Mutational analysis of a nanobody against a thioredoxin-like fold protein

The nanobody covers a patch of a thioredoxin-like fold domain-containing protein from the Terrabacteria group, where a largely nonpolar loop with two consecutive prolines lies beside two strands and the positively charged face of a helix. All structures and changes in binding described here are computed, and none has been checked by experiment.

Target sequence: MSKIRVEAFVSIPPCSGGVAVKRLLKEIEAEYGDKVEIVYHTGPDDPAWEQYAITNAPGMVIGDLVKIVGLAPSKESLVGALREAGLE

Starting nanobody: QVQLQESGGGLVQAGGSLRLSCAASAALVRLLSVGWYRQAPGKERAAAAAADIDGFTLAADSVKGRFTISRDNAKNTVYLQMNSLKPEDTAVYYCAAYDAAYPHTLYWGQGTQVTVSS

Here is the predicted structure of the unmutated complex.
């Protein structure tokens, strides 16, 4: 099974939402590290912001399937999105 | 409200190094994140690098591998180590932080000039 890709969008420096997203993704990485690939996008000149239509930090795109913008989701919601993208 | 004061700027030859300091009026452990912006002549202020309260670091692609951010919590100071400097790095460098007590407001320092001569 290929790794599920999570695109994370955070500002520099990260605001409270960005820190919350980072903390959540560190938990996910610890639990599912061989099944998930996490990529952080930080600069407005990174083409991924436009590619995924992320209008403000924080943001996440899970498995090119679920998009979350403007807040850190609950862990349960994130795990649900990962499962929709093929996790276990 | 947190106050931020930058220091360590100056004139340096291309290929050289400088270390900038950002002294915070509050304990660093209360700051959600601290980072550095820079503004080159005639350009908009752009993000360079940051570290969050957990020690996670982020950097713009233009400075990755050359700039390193670090913290000294005992001194309430964040450092930006700038190596392999280029004339394009010439800018006013600003420290910026989010305070946990006011998590939606970004606080700014006064700026320190870095000039890289060719």

Numbering is sequential along each chain and follows no antibody scheme. In the starting model, binder L32, S33, Y37, A47, A50, L58, Y98 and L106 surround target residues I12 to S16, while binder D52, D54 and F56 face the helix bearing target K22, R23 and K26. Each mutant is made from and compared with the template, the best nanobody up to that point.

F56E is expected to reduce affinity sharply. In the template, this CDR2 phenylalanine rests against target K22, K26 and Y40, whereas the mutant has no reliable pose. Although glutamate complements lysine in charge, the site probably needs a ring to cover the tyrosine and the hydrocarbon stems of the lysines.

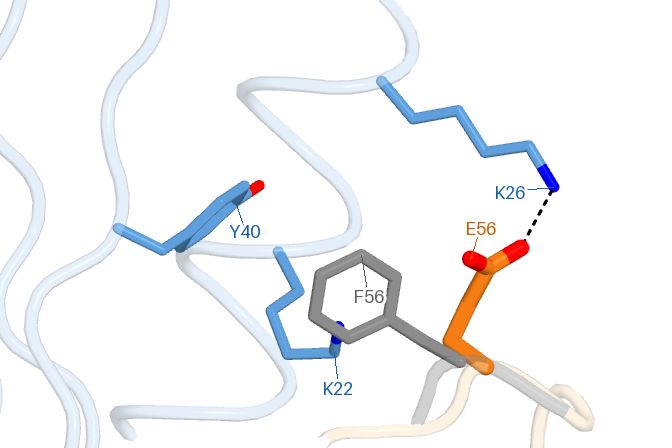
F56E beside target K22, K26 and Y40, with the old side chain gray, the new one orange and target residues blue. The close-ups each come from a single predicted structure, whose polar contacts are dashed; a bond that most other predictions lack is treated as absent in the text.

D54E is strongly disfavored by the calculation. The CDR2 aspartate forms salt bridges with target K22 and R23, but the mutant cannot be placed with confidence. Glutamate keeps the charge and adds one methylene, suggesting that the bridges depend on side-chain length.

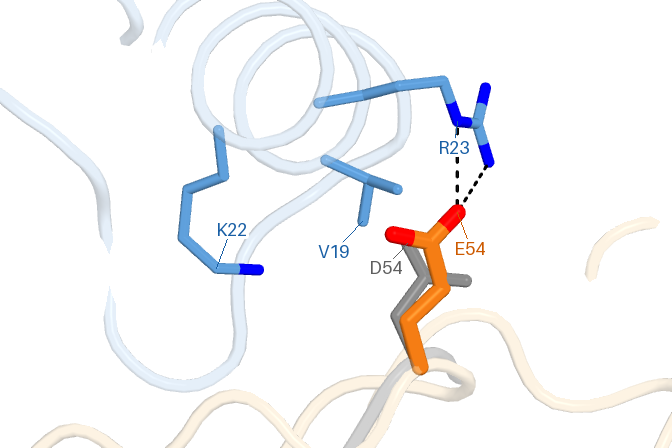
D54E with target V19, K22 and R23.

With L58D, predicted binding is greatly reduced. The CDR2 leucine lies across target V10, I12, P14 and T42, and its replacement yields no dependable complex. Burying a carboxylate on this mostly nonpolar patch would likely strip away its water with little compensation.

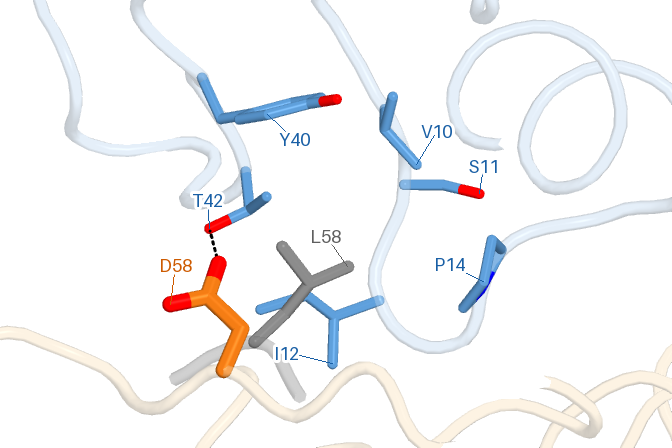
L58D with target V10, I12, P14 and T42.

A96L is expected to enhance affinity. At the base of CDR3, alanine only grazes target P13, while leucine reaches far enough to pack against the ring. The added nonpolar contact plausibly explains the gain, and A96L enters the template.

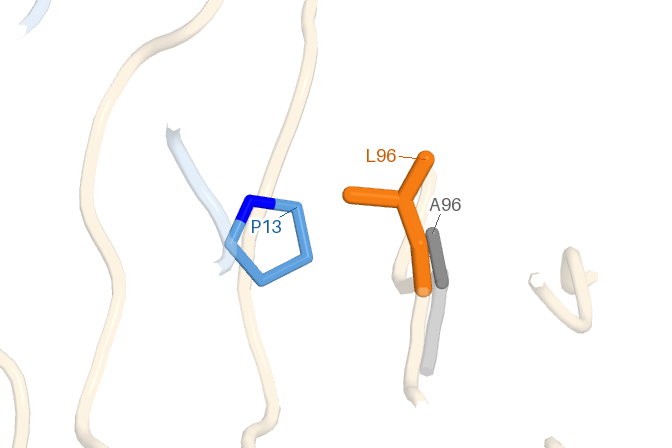
A96L with target P13.

G35F/F56Y is predicted to be severely damaging. In the template, G35 of CDR1 just reaches target P13 and F56 contacts target K22, K26 and Y40; the mutant has no convincing pose. Either the new bulk at 35 or the hydroxyl at 56 could be responsible.

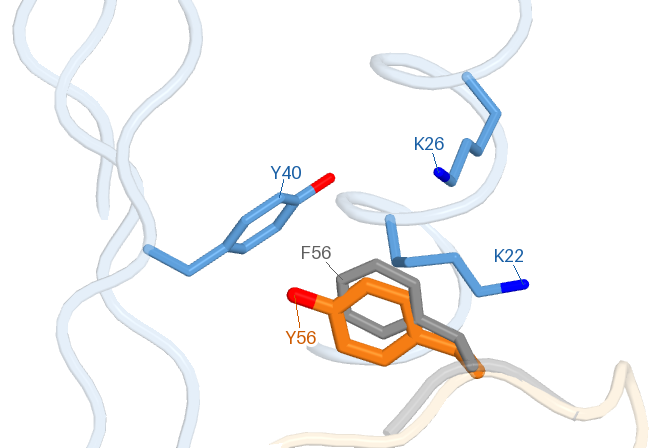
F56Y laid onto the template's pose, with target K22, K26 and Y40.

The calculation strongly disfavors D52E/L58V. Binder D52 in CDR2 forms a salt bridge with target K22, and binder L58 covers target V10, I12, P14, Y40 and T42. Lengthening one side chain while shortening the other leaves no reliable model, and this mutant alone cannot separate their effects.

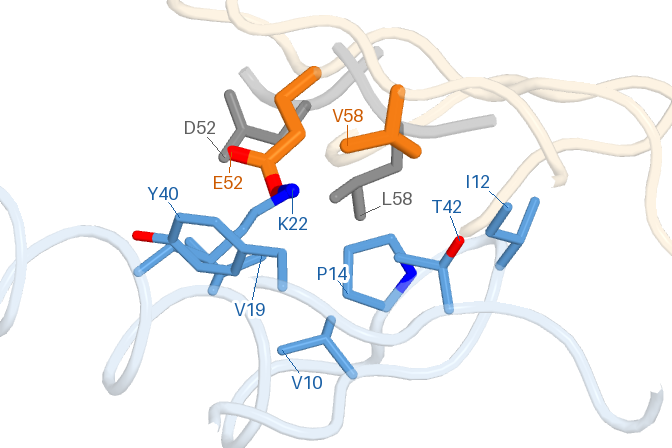
D52E/L58V with target V10, I12, P14, K22 and T42.

L58V alone leaves predicted binding essentially unchanged. Valine retains target I12 and T42 but gives up V10, P14 and Y40, and the contacts of binder L32 with target V19 and binder A50 with target I12 also lapse. This tolerance implicates D52E in the preceding loss. The template keeps leucine.

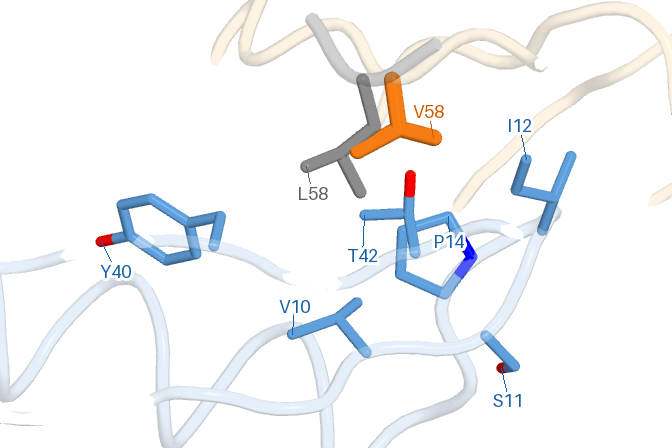
L58V with target V10, I12, P14, Y40 and T42.

D52Y/L96F is expected to reduce affinity greatly. It removes the charge that pairs with target K22 and enlarges the side chain against target P13. No trustworthy pose emerges, so lost charge pairing and crowding both remain possible causes.

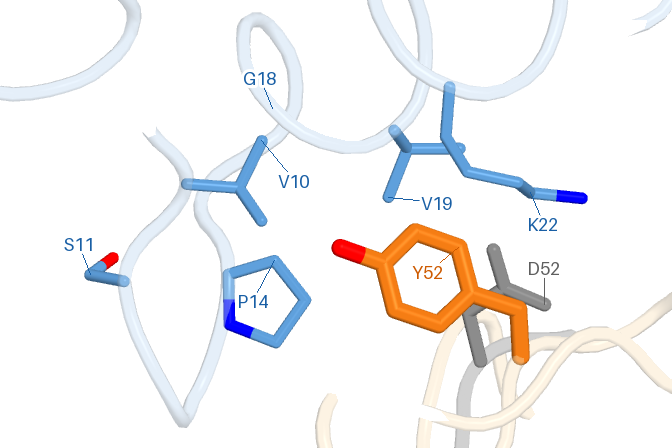
D52Y with target P14, V19 and K22.

S33I is predicted to be highly damaging. The CDR1 serine sits against target P14 and hydrogen bonds to its backbone, while the mutant has no well-defined binding mode. Isoleucine lacks a hydroxyl and may be too bulky to approach the loop so closely.

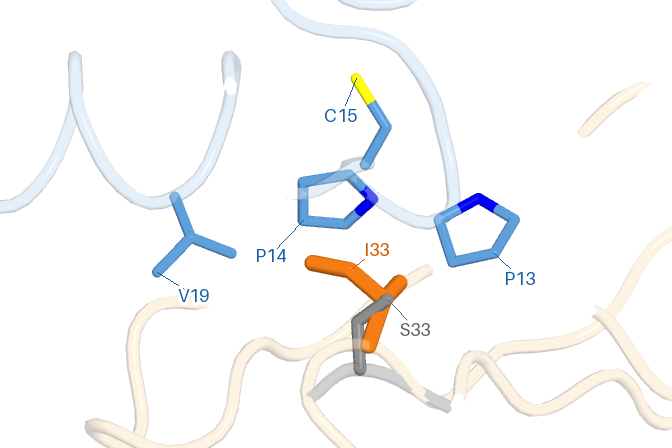
S33I laid onto the template's pose, with target P13, P14, C15 and V19.

For D54S, predicted binding is much reduced. Serine cannot form the salt bridges to target K22 and R23, and the complex becomes uncertain. Together with D54E, this suggests that the position needs both the charge and the short reach of aspartate.

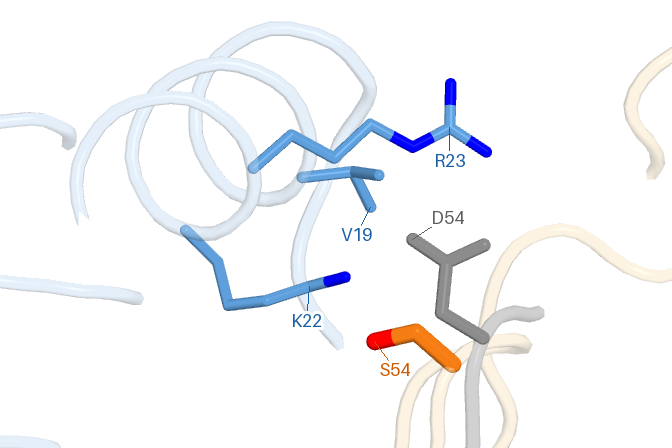
D54S laid onto the template's pose, with target V19, K22 and R23.

S33R is heavily disfavored by the calculation. A long cationic side chain replaces the small hydrogen-bonding partner of target P14, and no credible pose results. Since arginine and isoleucine differ in polarity but both exceed serine in size, limited room is a likely common cause.

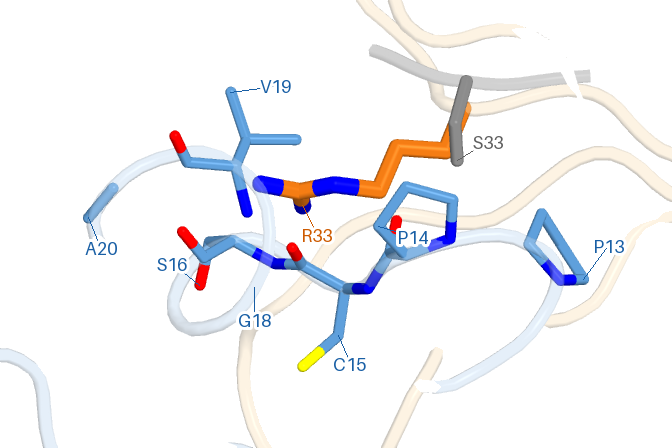
S33R laid onto the template's pose, with target P13, P14, C15, S16 and V19.

F56H is expected to reduce affinity substantially. Histidine still touches target K22 and K26 but loses Y40. Binder D52 loses its salt bridge to target K22, and packing of binder A50 on target I12 and binder D54 on target K22 disappears. New contacts, binder D54 with target R23 and binder L58 with target K22, apparently do not compensate. The smaller, more polar ring may seat CDR2 less well.

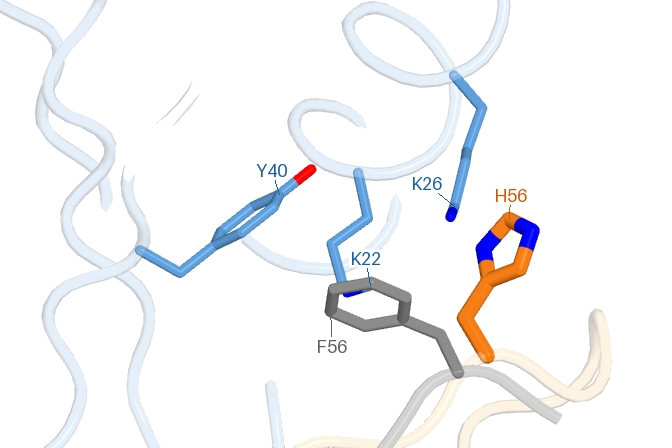
F56H with target K22, K26 and Y40.

D52Y/Y98G is predicted to be very damaging. It removes both a salt bridge to target K22 and the CDR3 ring that covers target P13, P14 and C15. The mutant cannot be positioned reliably, and the share of each mutation is unknown.

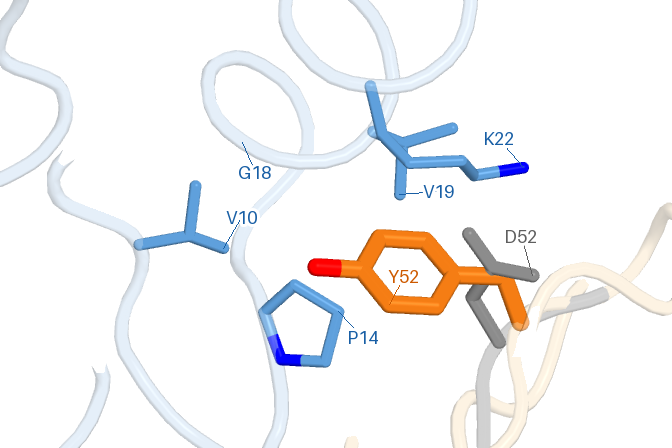
D52Y with target V10, P14, V19 and K22.

With G35P, predicted binding is sharply reduced. Glycine makes only glancing contact with target P13, and the proline mutant has no settled pose. Proline restricts the backbone and adds bulk, so it may distort the nanobody or crowd the target loop.

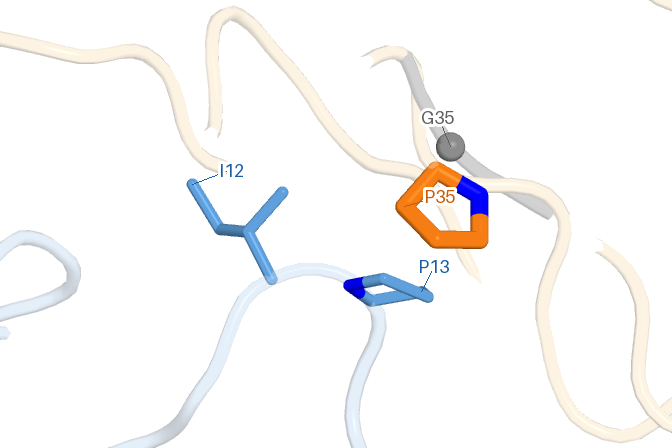
G35P laid onto the template's pose, with target I12 and P13.

V29S is favored by the calculation and is carried forward. Neither side chain at this CDR1 position makes lasting contact with the target. Elsewhere, binder H104 gains contact with target S16, while binder A50 and L106 lose target I12 and P13, respectively. These shifts do not clearly explain the gain.

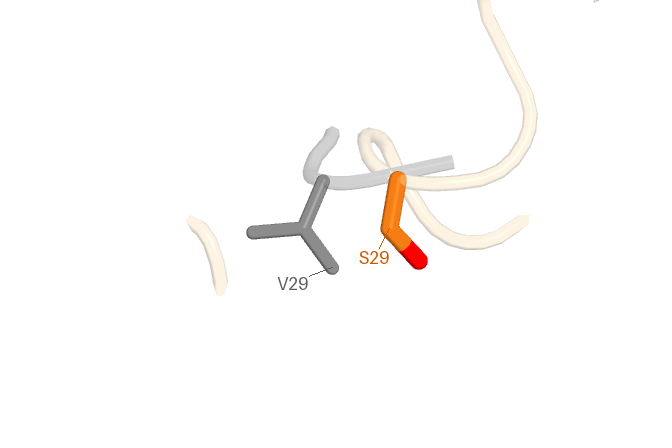
V29S, with no target residue close enough to be drawn.

L32F/S33I is expected to reduce affinity severely. Binder L32 lies against target C15 and S16, and binder S33 contacts target P13 and hydrogen bonds to P14; the mutant gives no dependable complex. S33I was already strongly disfavored alone, so little can be inferred about L32F.

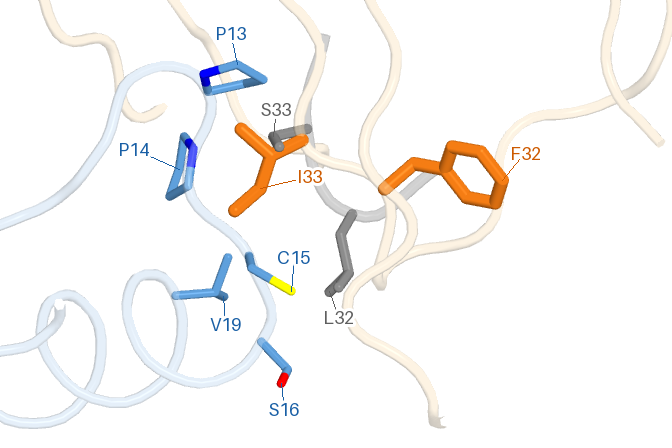
L32F/S33I laid onto the template's pose, with target P13, P14, C15 and S16.

F56W is predicted to be advantageous and joins the template. Tryptophan keeps target K22 and Y40 and exchanges K26 for V10, while binder D54 no longer packs against target K22. The broader ring appears to reach further onto the nonpolar patch, consistent with the poor predictions for the smaller, more polar glutamate and histidine.

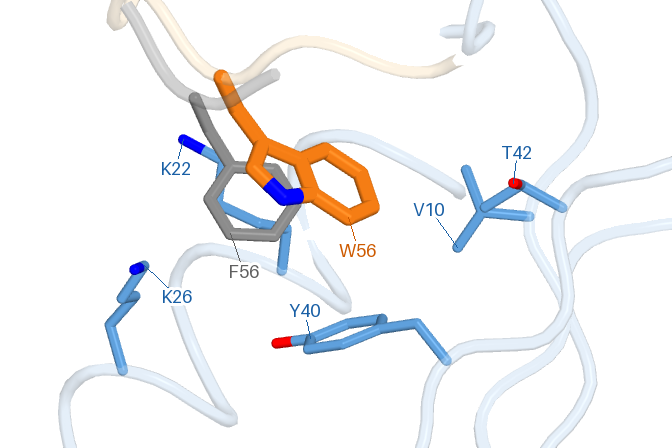
F56W with target V10, K22, K26 and Y40.

With A51I/L58V, predicted binding is improved, and both mutations are retained. Position 51 in CDR2 has no persistent target contact before or after. Valine at 58 keeps target I12, P14 and T42 but loses V10, and binder W56 gains target P14. The earlier neutral result for L58V hints at an indirect contribution from A51I, but the template has since changed, so neither mutation can be credited alone.

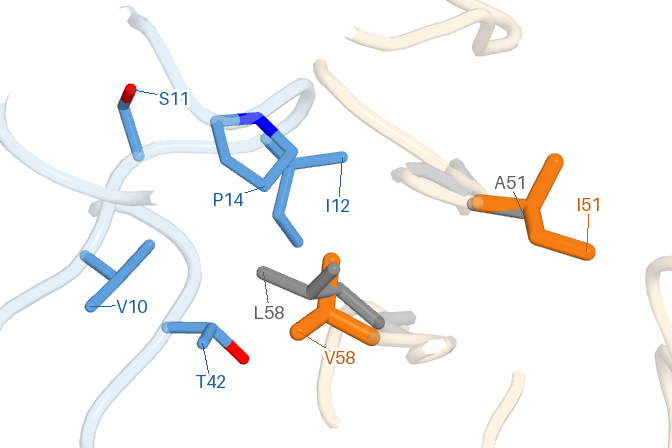
A51I/L58V with target V10, I12, P14 and T42.

R30D is predicted to be tolerated, with no clear change in binding. Neither residue at this CDR1 position engages the target steadily, which probably explains why reversing the charge matters little. The template keeps arginine.

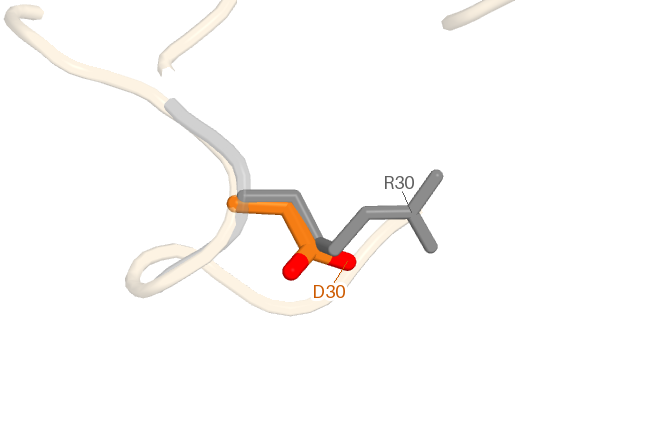
R30D, with no target residue near enough to be shown.

The best design overall is V29S/A51I/F56W/L58V/A96L. Its predicted binding is greatly improved over the starting nanobody, and its interface is modelled with confidence.

Final nanobody: QVQLQESGGGLVQAGGSLRLSCAASAALSRLLSVGWYRQAPGKERAAAAAIDIDGWTVAADSVKGRFTISRDNAKNTVYLQMNSLKPEDTAVYYCLAYDAAYPHTLYWGQGTQVTVSS

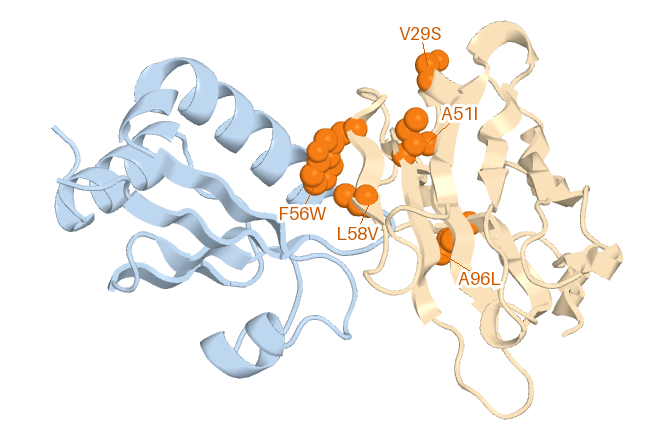
The final complex, with the target pale blue, the binder pale orange and side chains that differ from the start as orange spheres.

The predictions favor a binder that fits closely around the target's proline loop. Binder L96 and Y98 supply nonpolar packing on target P13, a small serine at 33 hydrogen bonds to the backbone of target P14, and binder Y37 does the same at target I12. The adjoining patch suits a large aromatic residue at binder position 56, preferably tryptophan, and an aliphatic one at 58, either leucine or valine. Target K22 and R23 are best matched by aspartate at binder position 54, and aspartate also appears preferable at 52, although that position was changed only in double mutants. Away from the contacts, the calculation favors serine at 29, and isoleucine at 51 together with valine at 58. It disfavors acidic residues at 56 or 58, histidine at 56, bulky side chains at 33, proline at 35, and lengthening or neutralizing the aspartate at 54.